# Substitutions in a minibinder against an acyl-CoA thioesterase

The target was an acyl-CoA thioesterase from Bacteroidota.

Target sequence: MKIGANNMRHLSTKMCMTRDIGVHGNLFGGSLISWLDEVAATWSCDLCRNPNMVTVKINEMVFQRPVKVGNQVSIYGKVKDVGNSSITLYIEAKTKNFYSGEEELVCSTIFIFVRIGDNGKATNINPDVKENLMTLI

Starting binder sequence: MPEDFAEEMRELLEFLAEYFGVEVDEVNDNETEYYVTDDDDGQSISVSFDADDDTITIDVDRDYEYD

In silico complex, binder last:
Amino acid sequence: MKIGANNMRHLSTKMCMTRDIGVHGNLFGGSLISWLDEVAATWSCDLCRNPNMVTVKINEMVFQRPVKVGNQVSIYGKVKDVGNSSITLYIEAKTKNFYSGEEELVCSTIFIFVRIGDNGKATNINPDVKENLMTLI
Amino acid sequence: MPEDFAEEMRELLEFLAEYFGVEVDEVNDNETEYYVTDDDDGQSISVSFDADDDTITIDVDRDYEYD
Repeated sequence: MKIGANNMRHLSTKMCMTRDIGVHGNLFGGSLISWLDEVAATWSCDLCRNPNMVTVKINEMVFQRPVKVGNQVSIYGKVKDVGNSSITLYIEAKTKNFYSGEEELVCSTIFIFVRIGDNGKATNINPDVKENLMTLI
Repeated sequence: MPEDFAEEMRELLEFLAEYFGVEVDEVNDNETEYYVTDDDDGQSISVSFDADDDTITIDVDRDYEYD
């Protein structure tokens, strides 16, 4: 696992396909959000060591740059905070300029995931797991 | 707000409402924002447009008590 100065981890890379395009010829925002939610949710389950994590909040997801068919979208994340039953992740999506090799920001956001127990209500993350997660902040 | 952004904002709002299971009982709009609220659960999704930089911003809040 590579940890840089900004503590971002590469989570996944997606390819923008013709099926992902909206009416304007750009990657549909809904497709992008669903990719980010799935990738972030999967990572939250790994981090919290629990498969029952649900998205409870997306805070200020801002779309900065269009994405075209054939562009690659790399998804990065870092842990911003962890509560008793929640984890807060900062997520970035970047596209690669394949001529220069440089990445350009497409969007960024904060996701909050909550562990859900059998009764459908928030349940505390294992305290030892939470303690370990605090070291990543 | 340009017409093509307004169409995209509505499509995005409807997609997200279905994706997160938020009931579309009311669609509220103003000059720069479209949103839905699920009155029974207090959930909301908003899609807003910032004309200064031509960006779309999304907020989702699902009604869970936590922490």

Nothing was measured at the bench; all structures and effects on binding are computational predictions.

## Design 1: E8S+Y19H

In silico, E8S+Y19H lowered affinity relative to the starting design. In the binder's first helix, E8 had rested against target H24, whereas serine made no lasting contact. H19 kept the tyrosine's contact with target S34 and its hydrogen bond to target D37, but no longer packed against D37. A salt bridge between binder D61 and target K57 also disappeared. Either smaller side chain could have cost useful packing, and neither was kept.

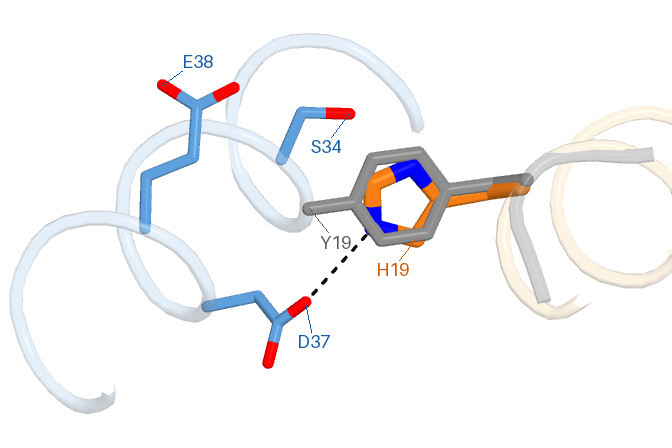
Y19H beside target S34, D37 and E38, with the old side chain in gray, the new one in orange and target residues in blue. The close-ups each come from a single predicted structure, whose polar contacts are dashed; the text goes by what most predictions agree on, which may be fewer bonds.

## Design 2: T55V

Given T55V, the model expected essentially unaltered binding. In the binder's fourth strand, swapping threonine's hydroxyl for a methyl group extended its contact from target V62 to F63 as well. Binder D61 lost its salt bridge, however, and with no net benefit the starting design stayed in place.

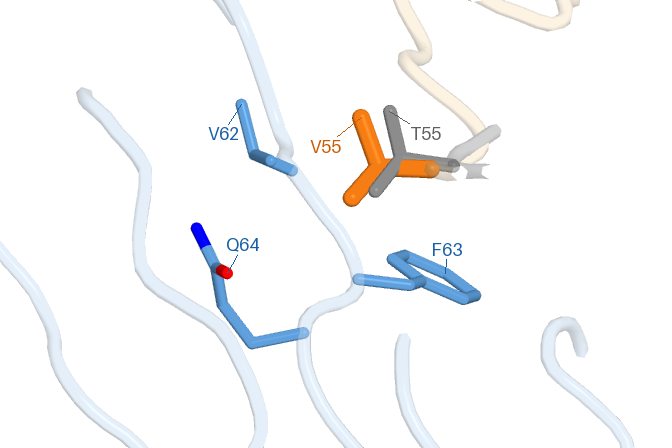
T55V beside target V62, F63 and Q64.

## Design 3: E7L+E65I

The E7L+E65I variant was predicted to bind about as well as the best design so far. On the first helix, leucine settled against target V23, which glutamate had only grazed. Loop position 65 barely reached target A122 with either side chain, and binder D61 again lost its salt bridge. Extra hydrophobic surface at these marginal sites seemed to offer little, and the pair was set aside.

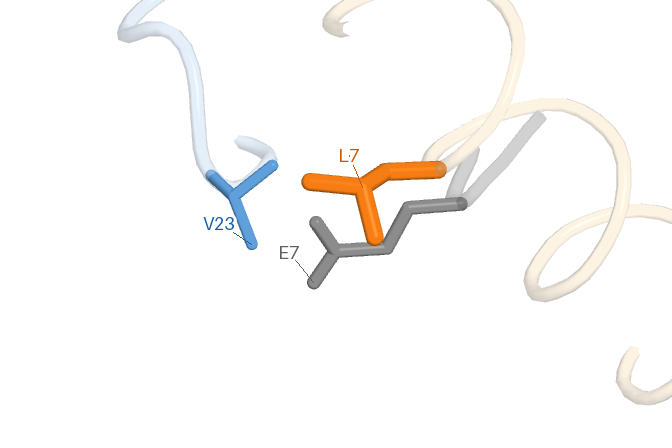
E7L beside target V23.

## Design 4: I58E+Y66N

I58E+Y66N rendered the modelled binder far less potent at binding than the best design so far. In the fourth strand, E58 preserved the backbone hydrogen bonds to target E60 and M61, but placed a carboxylate among the nonpolar target side chains I33, M61 and F63. In the binder's terminal loop, Y66 had lain against target V56, S86, I112 and V114, while asparagine reached only V114. Neighbouring binder residues T57 and D67 lost contacts too.

Burying a charge and removing aromatic packing are both plausible costs, although their shares could not be separated. Both substitutions were discarded.

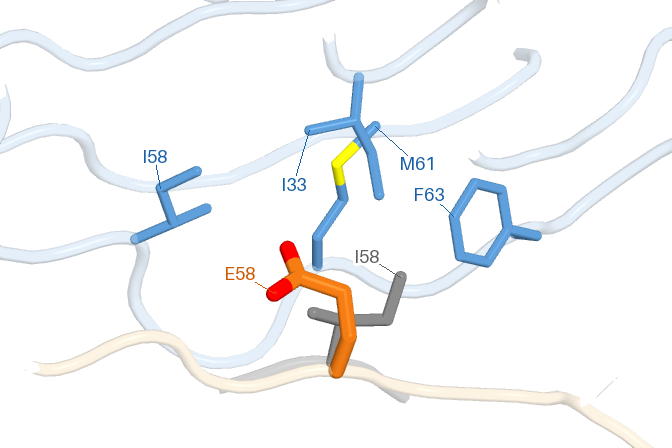
Binder I58E among target I33, I58, M61 and F63.

## Design 5: F15L+R62K

After F15L+R62K, the binder was predicted to hold on about as tightly as the best design so far. Leucine gave up the helix contacts that F15 had made with target F28 and G30. In the loop, K62 retained packing and backbone pairing with target V56, but lost arginine's hydrogen bond to the backbone of target T55. Binder D61 and Y64 also lost contacts. Meanwhile binder F5, F49 and D54 engaged target R65, which may have compensated. The pair was not adopted.

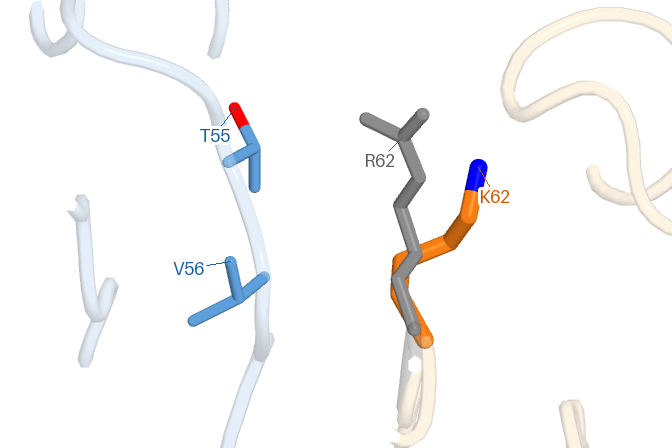
R62K beside target T55 and V56.

## Design 6: T55F+D67H

T55F+D67H pushed computed binding downward and was dropped. On the strand, phenylalanine touched target V62 just as threonine had. At the binder's C-terminus, D67 had nestled against target G83 and hydrogen-bonded to the backbone of target N84, S85 and S86, as well as both serine side chains. Histidine found no stable contact. A small carboxylate suits such a cluster of donors, so losing it was the likelier cause, though a cost from F55 could not be excluded.

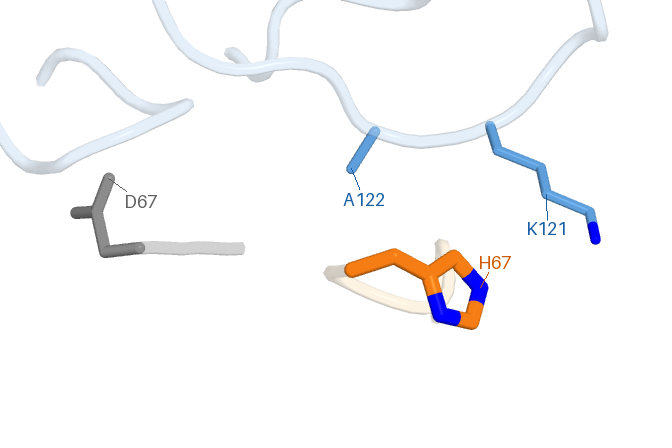
D67H with target K121 and A122, the old binder laid onto the new pose.

## Design 7: L12F

In silico, L12F reduced affinity compared with the best design so far. From the first helix, leucine had fitted against target F28 and G29. Phenylalanine met target G29 and I33 instead, and binder D61 lost its salt bridge. Because glycine lets a partner approach the backbone closely, the larger, rigid ring may have fitted poorly here. Leucine stayed.

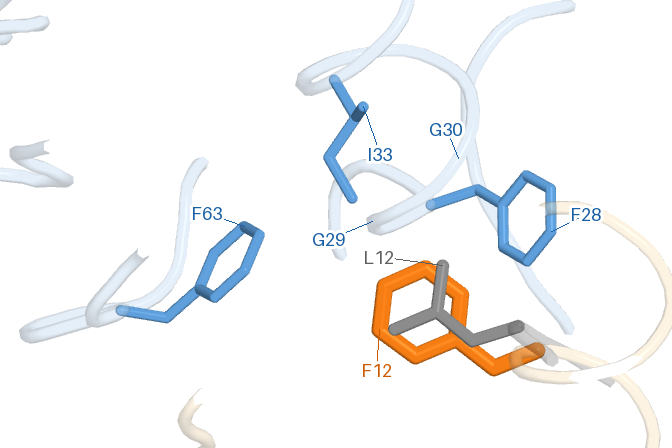
L12F near target F28, G29, G30, I33 and F63.

## Design 8: E65N

With E65N, the model expected binding to remain much the same. Both side chains merely brushed target A122 from the binder's terminal loop. Together with design 3, this suggested that position 65 mattered little to the interface. The substitution was not carried forward.

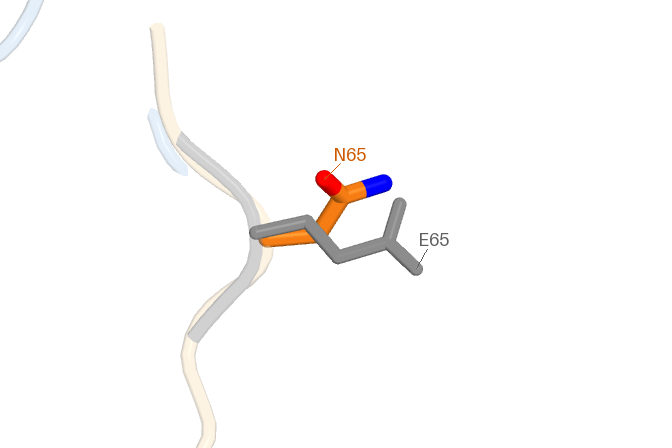
E65N, with no target residue close enough to be drawn.

## Design 9: L12R

The L12R variant was predicted to bind far less avidly than the best design so far, and was rejected. The model could not place it reliably on the target, so there were no trustworthy new contacts to interpret. Presumably a long, charged side chain was hard to accommodate where leucine had lain against target F28 and G29.

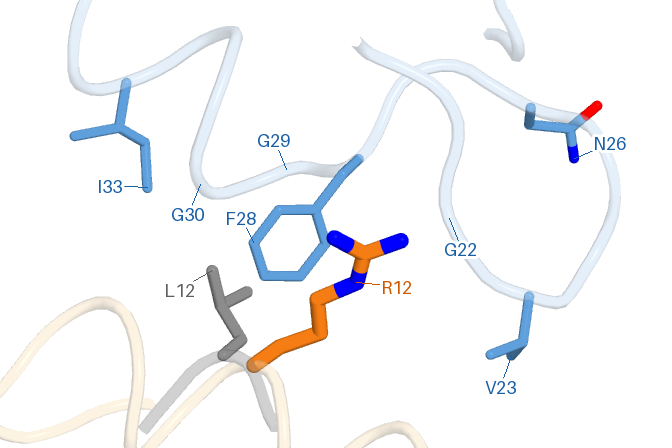
The L12R variant laid onto the earlier design's pose, near target V23, F28, G29, G30 and I33.

## Design 10: L12T

L12T left the modelled binder less potent at binding than the best design so far. Threonine only skimmed target F28, G29, G30 and I33. Binder F15 gained contact with target S34, while binder D61 lost its salt bridge. Threonine was probably too short or too polar to replace leucine, which was retained. Taken with phenylalanine and arginine, it pointed to a preference for a medium-sized nonpolar residue.

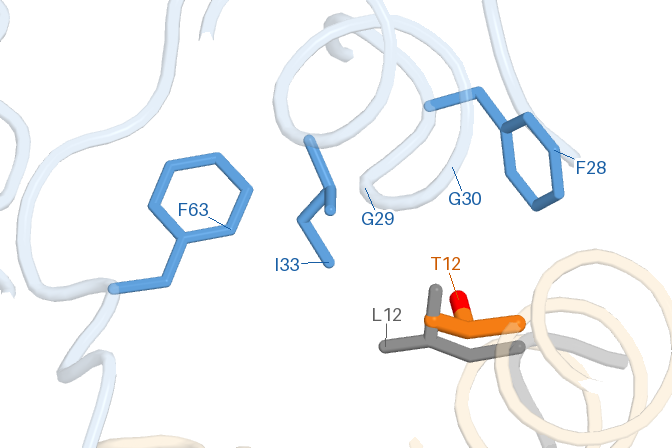
L12T near target F28, G29, G30, I33 and F63.

## Design 11: Y19N+D67T

After Y19N+D67T, the binder's predicted grip was looser than that of the best design so far. N19 lost the tyrosine's contacts with target S34 and D37, and T67 kept only glancing contact with target N84 and S85 in place of aspartate's hydrogen-bond network. The binder's D61 salt bridge was absent too. Losses at either the helix or the tail could have explained the decline, and neither substitution was kept.

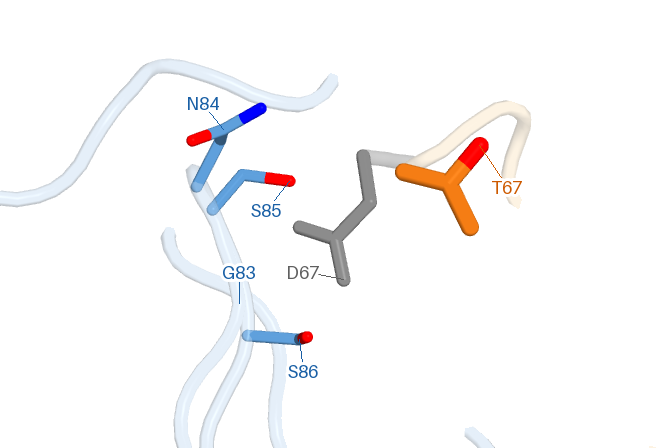
D67T beside target G83, N84, S85 and S86.

## Design 12: V60Q+R62Q

Overall, V60Q+R62Q moved predicted binding downward and was set aside. In the strand, Q60 kept packing and backbone pairing with target I58 and added hydrogen bonds to the backbone of target K57 and I58. Q62 stayed against target V56 but lost the bond to target T55. Binder Y64 traded packing with target V54 for a hydrogen bond to target G120. Polar groups must shed water to bond at an interface, so the new bonds may not have repaid that cost and the lost contacts.

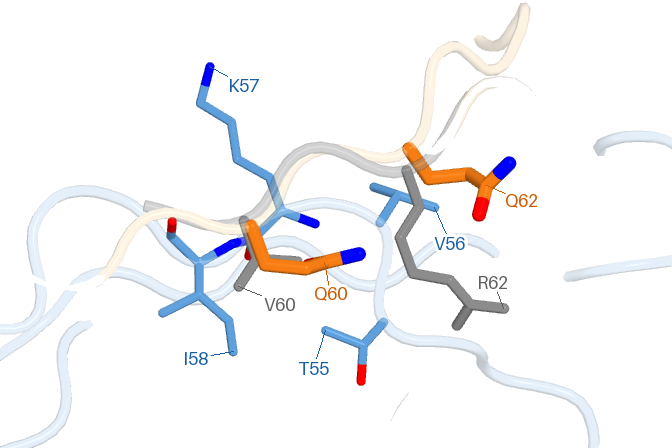
V60Q+R62Q along target T55, V56, K57 and I58.

## Design 13: E8D+L12I

In silico, E8D+L12I left affinity about level with the best design so far and was not adopted. The shorter D8 only grazed target V23 and H24, but I12 preserved leucine's packing against target F28 and G29, and binder F15 picked up target S34. Isoleucine matches leucine in size and nonpolar character, which may explain why it was tolerated where phenylalanine, arginine and threonine were not.

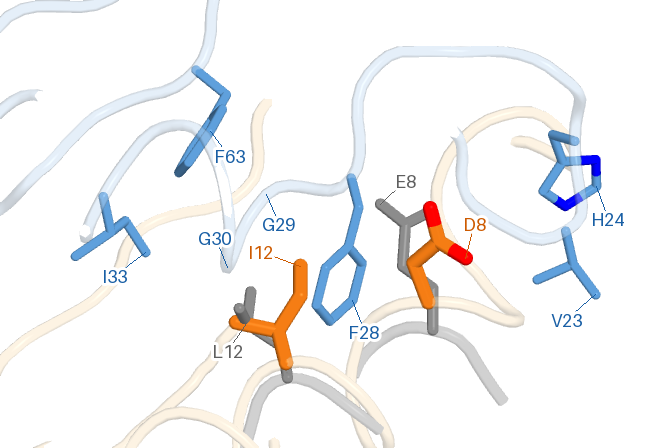
E8D+L12I near target V23, H24, F28, G29, G30, I33 and F63.

## Design 14: E8D

Given E8D alone, the model expected no real change in binding. Aspartate hydrogen-bonded to target H24 where glutamate had packed against it, and binder I58 gained packing with target M61. Either acidic residue seemed to serve at this helix position, and E8 remained.

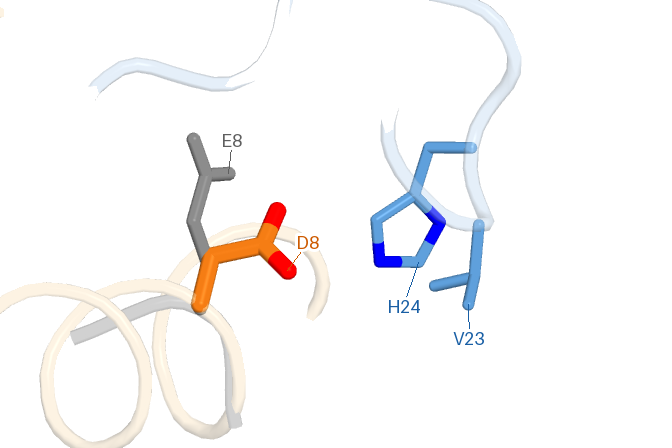
E8D beside target V23 and H24.

## Design 15: D59I+D61Y

The D59I+D61Y variant was computed to bind much less avidly than the best design so far, and was discarded. In the fourth strand, I59 lost aspartate's hydrogen bond to the backbone of target E60 and hardly touched the target. Y61 lay against target K57 in place of the salt bridge. That bridge had vanished without a net penalty in designs 2, 3 and 5, so its loss alone seemed insufficient. The missing hydrogen bond, the added bulk or the reduced negative charge may have contributed.

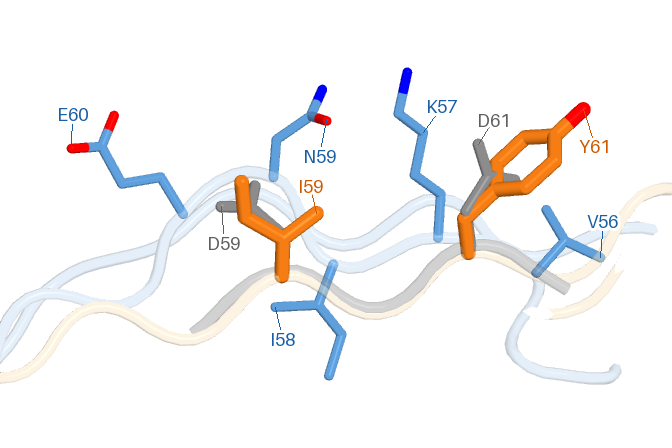
D59I+D61Y along target V56, K57, I58, N59 and E60.

## Design 16: I58V

I58V made the modelled binder more potent at binding than the best design so far, and was carried forward. Valine kept the strand's packing against target I33 and F63 and its backbone hydrogen bonds with target E60 and M61, so the contacts did not explain the gain. Possibly a smaller side chain, still nonpolar and beta-branched, let the strand sit more comfortably.

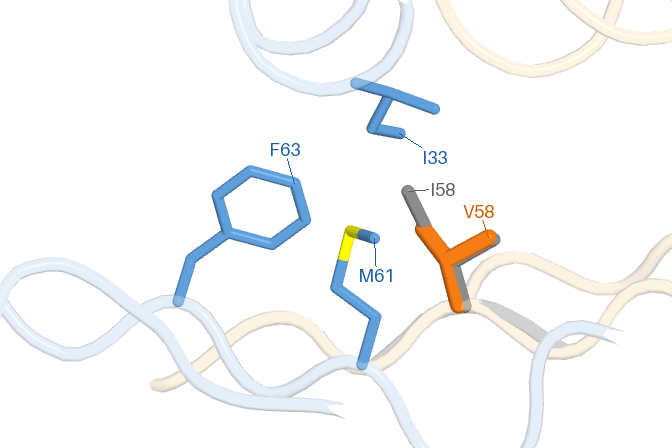
Binder I58V beside target I33, M61 and F63.

## Design 17: D4E+T55V

After D4E+T55V, the binder was predicted to hold the target more tightly than the best design so far, the I58V variant, and both substitutions were kept. In the first helix, D4 had packed against target H24 and bonded to it through the backbone, whereas E4 scarcely reached it. On the strand, V55 turned threonine's faint contacts into packing against target V62 and F63. Binder L12 gained target F63, while binder F20 and T57 lost target D37 and E60, respectively.

Better nonpolar packing around target F63 was a plausible explanation. However, T55V had been neutral in the starting design and D4E was never tried alone, so neither could take sole credit.

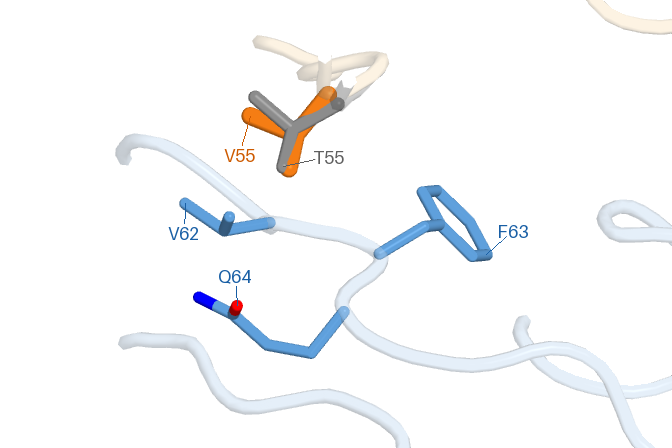
T55V next to target V62, F63 and Q64.

## The best design overall

The best design carried D4E+T55V+I58V. It was predicted to bind better than the starting design, with a confidently modelled interface.

Final binder sequence: MPEEFAEEMRELLEFLAEYFGVEVDEVNDNETEYYVTDDDDGQSISVSFDADDDVITVDVDRDYEYD

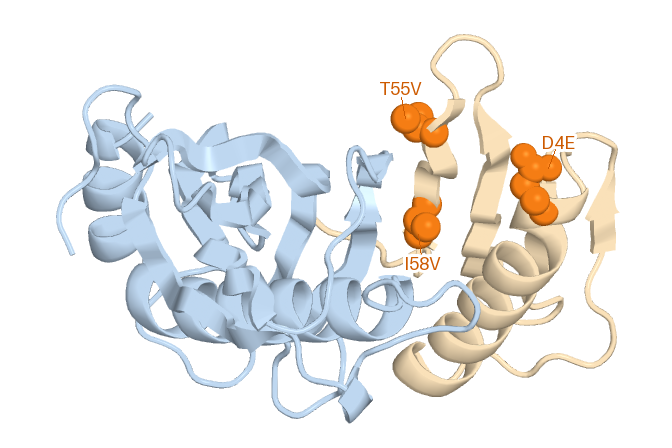
The whole final complex, with the target in pale blue, the binder in pale orange and side chains that differ from the start as orange spheres.

## What this target wants from a binder

The predictions favored a binder strand whose residues 56, 58 and 60 paired with the backbone along target I58 to F63. Small, nonpolar valine did best at binder position 58, and valine at 55 was part of a further gain. Aspartates at 59 and 61 and valine at 60 appeared worth keeping.

On the binder's first helix, the predictions favored a medium-sized aliphatic residue at position 12, leucine or isoleucine, against target F28 and G29. Aromatic, charged and small polar replacements all fared worse. The best design also retained Y19 against target S34 and D37, with nonpolar L16 and F20 alongside. Changes at binder positions 7, 15 and 65 made little net difference.

In the binder's tail, the favored design had R62 paired with target V56, aromatic Y64 and Y66 on a largely nonpolar patch, and D67 hydrogen-bonded to target N84 through S86.

On the less certain evidence of paired substitutions, the predictions argued against a charge at binder position 58, bulky replacements for D59 and D61, glutamines at 60 and 62, smaller residues in place of Y19 or Y66, and loss of the terminal aspartate.